Tuning a minibinder against an archaeal antitoxin domain

The target is an archaeal protein containing an antitoxin Xre/MbcA/ParS-like toxin-binding domain, and the sequence used here may cover just that domain. The site spans helices and loops, mixing aromatic and aliphatic side chains with a few charged ones. The binder is a helical protein of 94 residues.

Target sequence: MYIDDLLKQDKFKELDTFLSEEMHKYAGNDLVKQMLKIWESEASARNWFYSKIIALGNKRPYDFCKEGKIKEVSNLLGRIEHGVYS

Starting binder: SNLVNLTDKEIEENGVKIVVRVMKGDRSEVARQQIIQVFNFIKKHSDEKRKDAQRLLIDFNKAWDEGDESELFDVLLQMLALFAPVLKPVEAAQ

Backbone model:
């Protein structure tokens, strides 16, 4: 049993809810749809969204979206989805 | 106040809630001391994770004192990664 399964428990529900709400707030509807297409679940999308990514200079997609740099995150997801790396 | 003296049971039941309250912006001294108690709970219940928990506690206090919100968020996420395996594994339990 791992942390994603633990986040489904009542004592982790508040963290699960908070992280999902923050993600939707700062990513916006279009980016969330794009993430769910690639990661196929809210939990996996959220894990990626809050992870430090080398392609983003070791910042999180969350950090970029809070700075208004949603397009840069969307472009990265496009490269991931299609297997194209410039 | 006596709010900073959480039992092990209270930390097990409310530790995640306390962390989320701080992530949402609670910067009271009570909330700070409750986070410190979650760190101490990890150290108490895992010799394996004691050094990592202590290092993160130092980072937590620095981020708190400096008002570094991005670092505070990161430290709290790392602490939760240490906290979760100290809690009971879930197969059929809550």
């Amino acid at each position: 049993m791992y942390i994603d399964d633990l986040l489904k428990q009542d004592k982790f529900k508040e963290l699960d809810t908070f992280l999902s709400e923050e993600m939707h707030k700062y990513a916006g509807n279009d980016l969330v749809k794009q993430m769910l297409k690639i990661w196929e679940s809210e939990a996996s999308a959220r894990n990626w969204f809050y992870s430090k990514i080398i392609a983003l200079g070791n910042k999180r997609p969350y950090d970029f979206c809070k700075e208004g740099k949603i397009k840069e995150v969307s472009n990265l997801l496009g490269r991931i989805e299609h297997g194209v790396y410039s | 106040s006596n709010l900073v003296n959480l039992t092990d049971k209270e930390i097990e039941e409310n530790g995640v809630k306390i962390v989320v309250r701080v992530m949402k912006g609670d910067r009271s001294e009570v909330a700070r001391q409750q986070i410190i108690q979650v760190f101490n709970f990890i150290k108490k219940h895992s010799d394996e994770k004691r050094k990592d928990a202590q290092r993160l506690l130092i980072d937590f206090n620095k981020a708190w004192d400096e008002g570094d919100e991005s670092e505070l968020f990161d430290v709290l996420l790392q602490m939760l990664a240490l906290f979760a395996p100290v809690l009971k594994p879930v197969e059929a339990a809550q």

At the outset, binder helix 1 lies against the target's K11, F12, E14, L15 and F18. Helix 4 shares some of that surface and also reaches target Y50, K52, R60 and Y62. All structures here are computer models of the complex, and every binding outcome is a prediction drawn from them, not a measurement. Each trial makes one mutation in the current lead, which begins as the starting binder.

1. What does M23K do in helix 1? Computed binding goes down. The binder's methionine rests against target F18, whereas the lysine variant cannot be placed on the target with confidence. The two side chains are similar in length, but a charged tip probably suits this oily surface poorly.

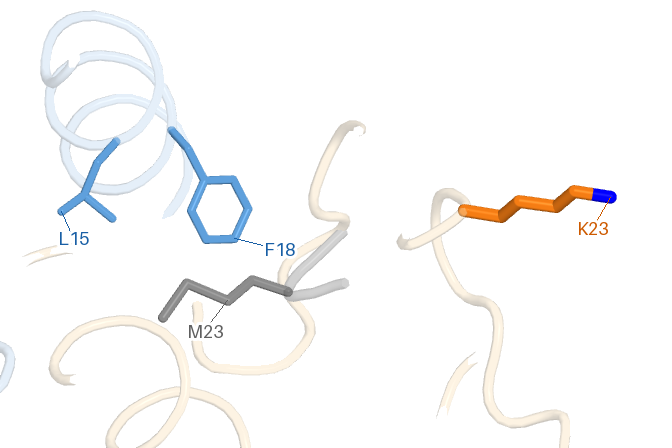
M23K is overlaid on the earlier design's pose near target L15 and F18, with the old side chain gray, the new one orange and target residues blue. In every panel, a dashed line is a polar contact in that particular model; the text follows the consensus of the predictions, so the two can differ.

2. How does F73Q fare in helix 4? It is predicted to impair binding. The binder's phenylalanine sits among the target's aromatic F18, Y50 and Y62, and with glutamine the docking becomes uncertain. A polar amide is likely a poor substitute for a broad ring in that company.

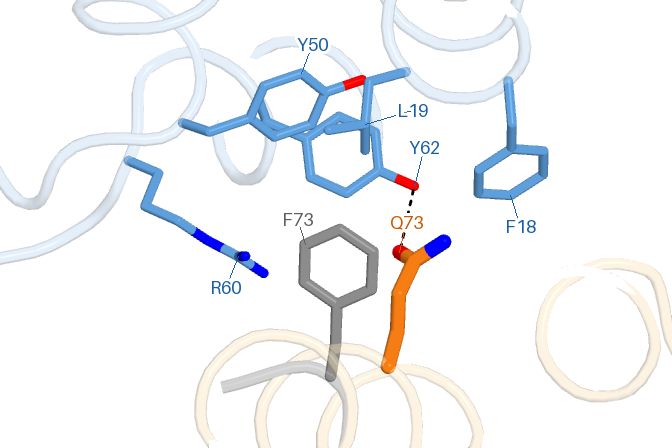
F73Q is shown with target F18, L19, Y50, R60 and Y62.

3. What about Q37K, in helix 2? Predicted affinity falls. The glutamine has no lasting contact with the target, yet the lysine variant gives no reliable binding arrangement. The contacts do not explain why.

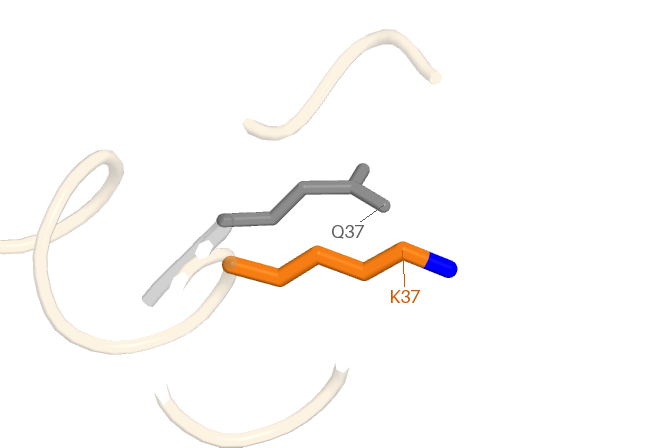
Q37K is shown with no target residue near enough to draw.

4. Does D74E make a difference in helix 4? Computed binding stays about level, so the aspartate is kept. It forms salt bridges with target K52 and R60, while the longer glutamate pairs with R60 alone and leans against it as the binder shifts. Either acid seems to suit this positive patch.

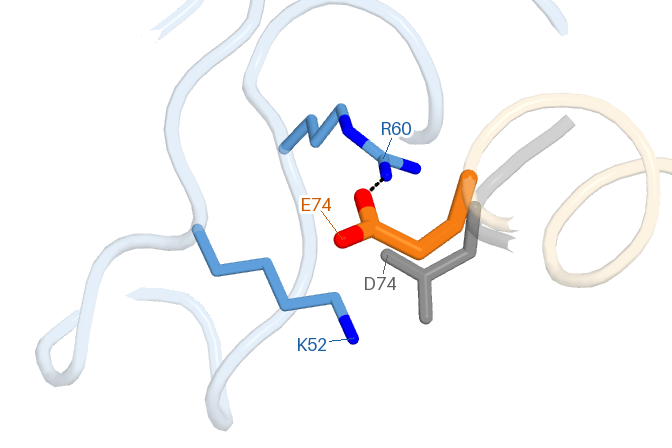
D74E appears beside target K52 and R60.

5. What follows from K24T in helix 1? Computed binding drops. The binder's lysine lies against target F18, and the threonine variant has no dependable placement. Threonine branches close to the backbone and tends to be uncomfortable in helices, which may be the trouble.

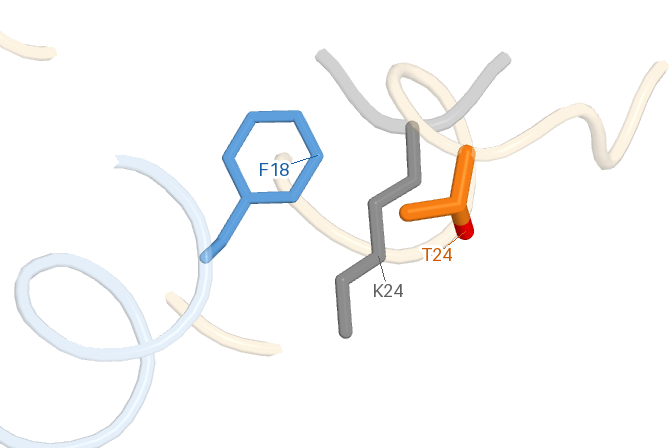
K24T appears beside target F18.

6. How does the design respond to K49Y in helix 3? Predicted affinity rises sharply, and this variant becomes the current lead. Neither lysine nor tyrosine touches the target consistently. The binder shifts, however, so that its M23 now reaches target L15 and its L80 reaches target F12. The benefit looks indirect, and the contacts do not reveal how tyrosine brings it about.

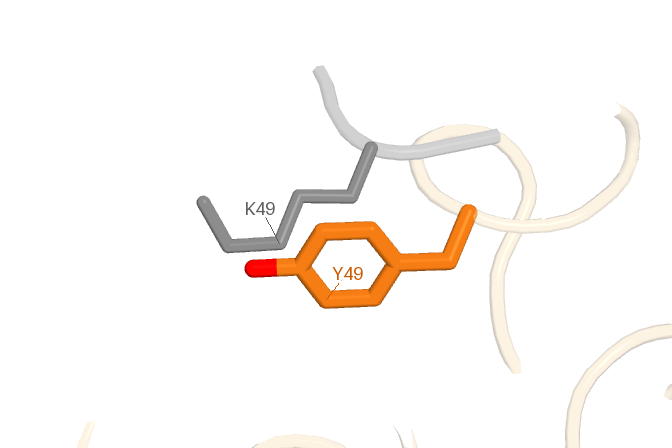
K49Y is shown with no target residue within drawing range.

7. What happens with A84V in helix 4? Computed binding goes down steeply. The binder's alanine nestles against target F12, but with valine the model cannot settle on a complex. Two extra methyl groups may be too much where the helix approaches the ring so closely.

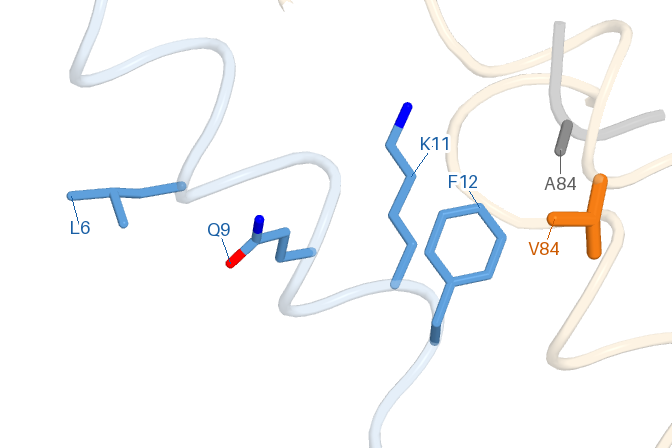
A84V is drawn with target L6, Q9, K11 and F12.

8. And A81F, one turn earlier in that helix? It is predicted to improve binding, and joins K49Y in the current lead. Alanine touches only target M1, while phenylalanine spreads across M1, Y2, I3 and L6. Binder L87 also picks up target F12. The ring appears to cover a hydrophobic patch at the target's N-terminus that alanine leaves mostly unused.

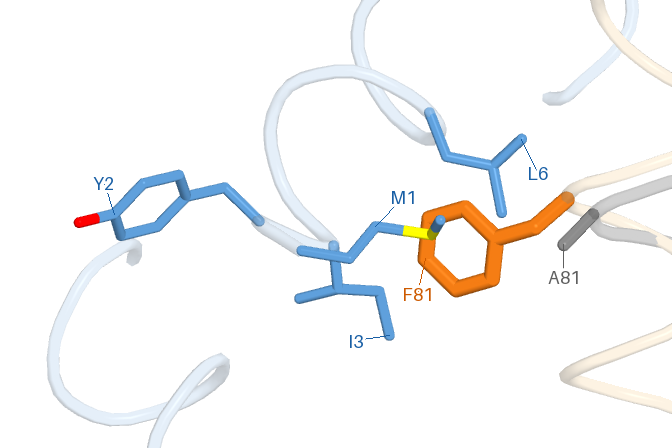
A81F is drawn with target M1, Y2, I3 and L6.

9. What is the effect of L77A in helix 4? Predicted affinity falls a long way. The binder's leucine presses against target I3, and alanine loses that contact. Binder S70 gains hydrogen bonds to target R60, but these apparently cannot make up for the missing hydrophobic bulk.

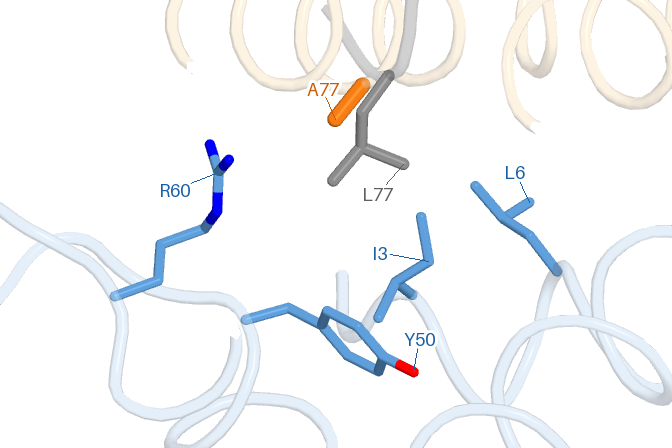
The view of L77A includes target I3, L6, Y50 and R60.

10. How does M23W play out in helix 1? It is predicted to impair binding severely. In the current lead, the methionine lies against target L15 and F18; tryptophan leaves the binder's position in doubt. Taken with the lysine result, this suggests a spot that needs a side chain both nonpolar and slender.

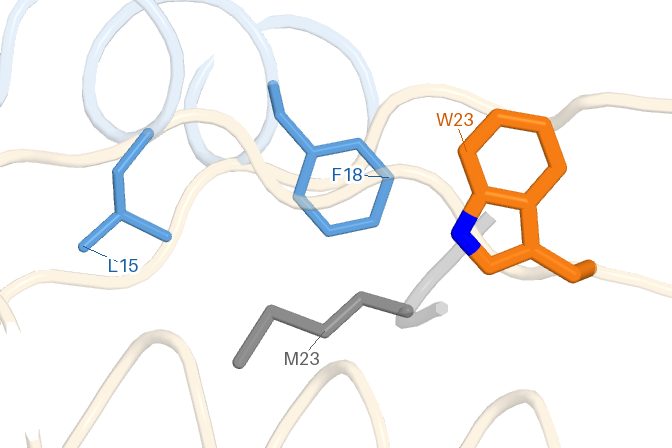
M23W is superimposed on the earlier design's pose near target L15 and F18.

11. What does L80D bring to helix 4? Computed binding plunges. The binder's leucine meets target F12 and L15, and no convincing complex emerges with aspartate. Burying a carboxylate against those residues would mean stripping away its water with no charged partner in return, a likely reason for the loss.

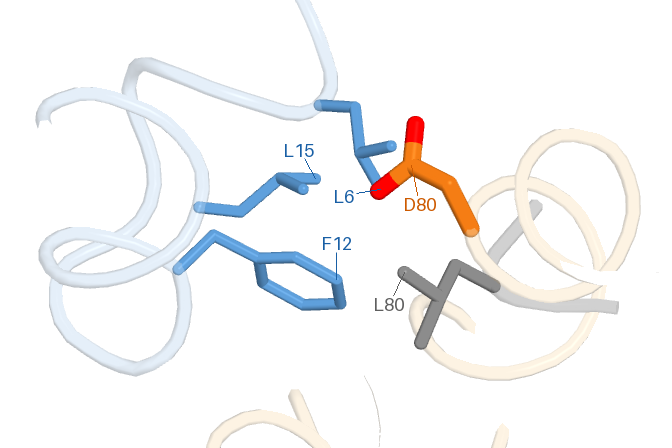
L80D is superimposed on the earlier design's pose near target L6, F12 and L15.

12. Where does K88F, late in helix 4, take the design? Predicted affinity falls markedly. The binder's lysine touches target Q9, and phenylalanine keeps that contact while adding K11 and F12. The contacts leave this result unexplained, but they show that touching more of the target need not help the prediction.

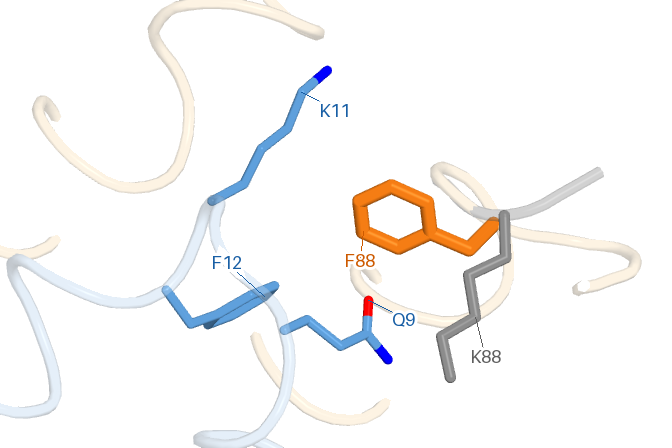
K88F is seen with target Q9, K11 and F12.

13. What comes of K24A in helix 1? Predicted affinity hardly moves, and the lysine stays. Alanine still touches target F18. Elsewhere, binder D74 settles against target R60, while binder K17 loses its salt bridge to target E14 and binder S70 its hydrogen bond to target D63. Lysine's length and charge seem dispensable, which fits the idea that threonine's shape was the problem, although that mutation was made in an earlier design.

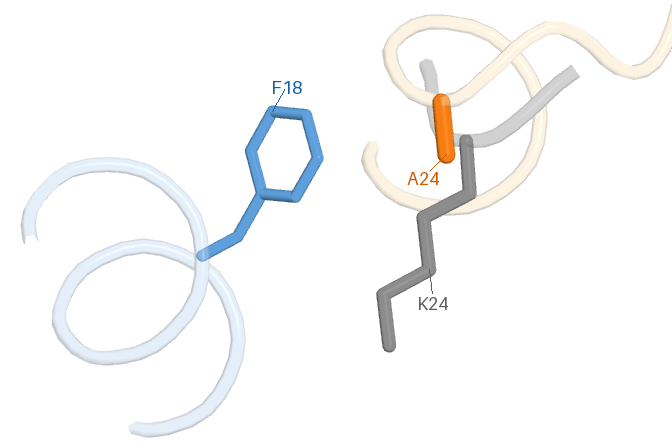
K24A is seen with target F18.

14. How does V16L turn out in helix 1? Computed binding goes down substantially. The binder's valine contacts target F12, and leucine reaches L15 as well. Binder S70 gains a backbone hydrogen bond to target R60, and binder A84 meets target L6. But the binder's M23, F73 and L77 lose their holds on the target's L15, L19 and I3, respectively. The larger side chain probably pushes the shared hydrophobic surface out of register.

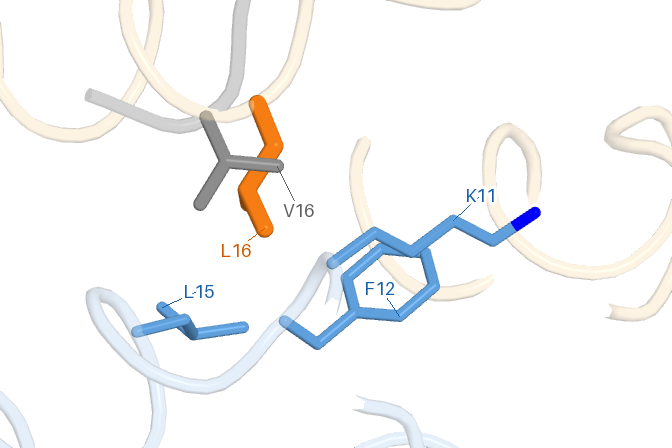
The view of V16L includes target K11, F12 and L15.

15. What does F81Y do in helix 4? It is predicted to impair binding greatly. The binder's phenylalanine covers target M1, Y2, I3 and L6, whereas the tyrosine variant has no trustworthy docked position. The only addition is a hydroxyl, which may lack either room or a hydrogen-bonding partner in this patch.

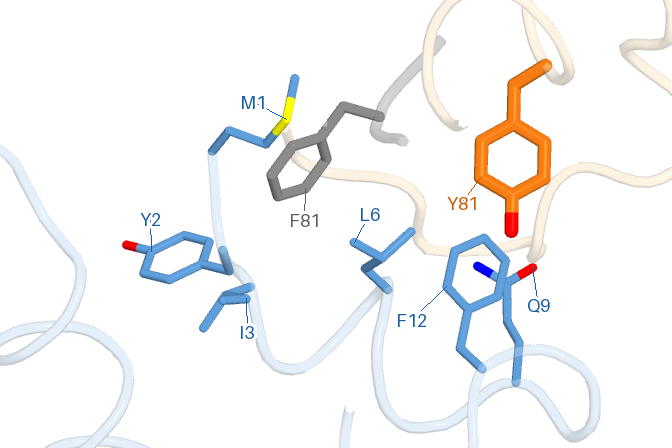
F81Y is overlaid on the earlier design's pose near target M1, Y2, I3, L6, Q9 and F12.

16. What about L80F in the same helix? Predicted affinity falls, though less than with aspartate. Like leucine, the ring contacts target F12 and L15. Binder F73 trades target L19 for F18, binder L87 loses target F12, and the salt bridge from binder K17 to target E14 disappears. The chemistry is suitable, but the ring's shape seems to unsettle its neighbors.

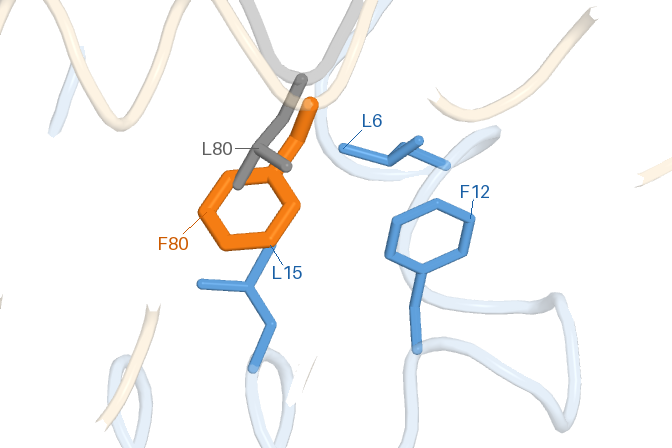
L80F is drawn with target L6, F12 and L15.

17. How does F81K fare in helix 4? Computed binding drops heavily. Where the binder's phenylalanine covers the target's N-terminal patch, lysine only grazes M1 and L6. Together with the alanine and tyrosine results, this points to a preference for a broad, wholly nonpolar side chain.

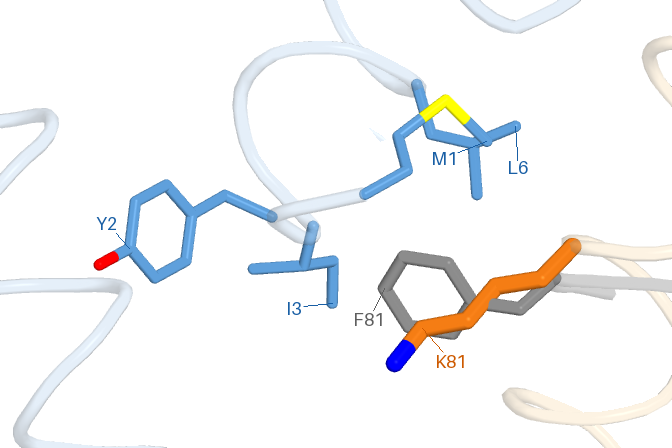
F81K is shown with target M1, Y2, I3 and L6.

18. Does K17Y make a difference in helix 1? Computed binding is essentially unchanged, and the current lead stands. The binder's lysine lies against target E14 and forms a salt bridge with it, while tyrosine merely brushes it. As K24A also suggests, that charge pair seems to contribute little.

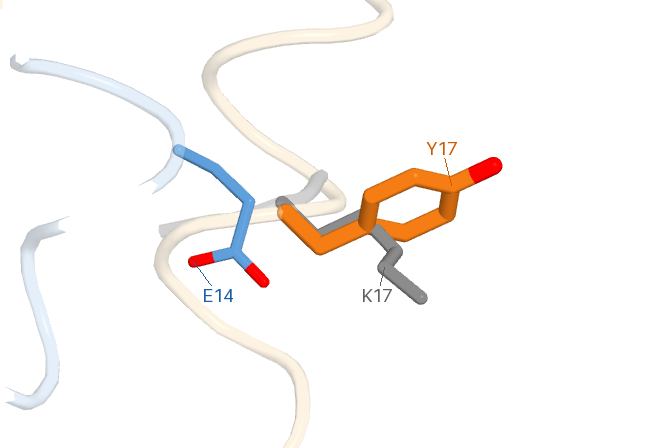
K17Y appears beside target E14.

The best design overall carries K49Y and A81F. Its predicted binding is far better than the starting binder's, and its interface is modeled with confidence.

Final binder: SNLVNLTDKEIEENGVKIVVRVMKGDRSEVARQQIIQVFNFIKKHSDEYRKDAQRLLIDFNKAWDEGDESELFDVLLQMLFLFAPVLKPVEAAQ

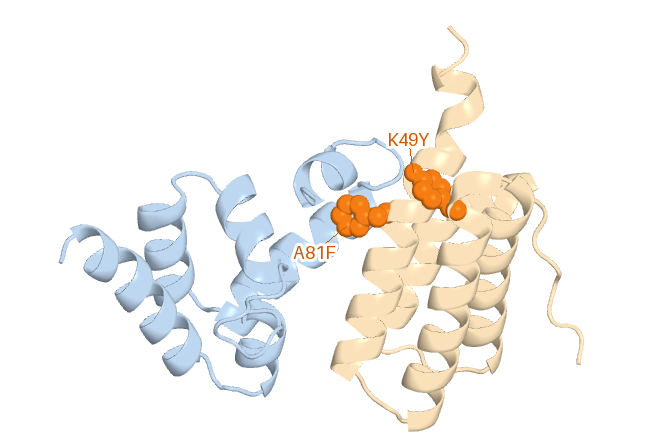
The whole final complex is shown with the target pale blue, the binder pale orange and the side chains that differ from the start as orange spheres.

For this target, the predictions favor a closely fitted hydrophobic face built from binder helices 1 and 4. Phenylalanine is preferred at binder position 81, over the target's N-terminal patch, and at 73, against target L19, Y50, R60 and Y62. Leucine suits position 77, on target I3, and position 80, on target F12 and L15. A flexible methionine at 23 meets target L15 and F18, while the compact V16 and A84 fit beside target F12.

Around that face, either acid serves at binder position 74 near target R60, and there is some freedom at 17 and 24. Away from it, the models prefer tyrosine to lysine at 49 and glutamine to lysine at 37, for reasons the contacts do not show. They disfavor charged or polar groups in the hydrophobic core, a shortened side chain at 77, extra bulk at 16, 23, 80 or 84, threonine at 24 and phenylalanine at 88.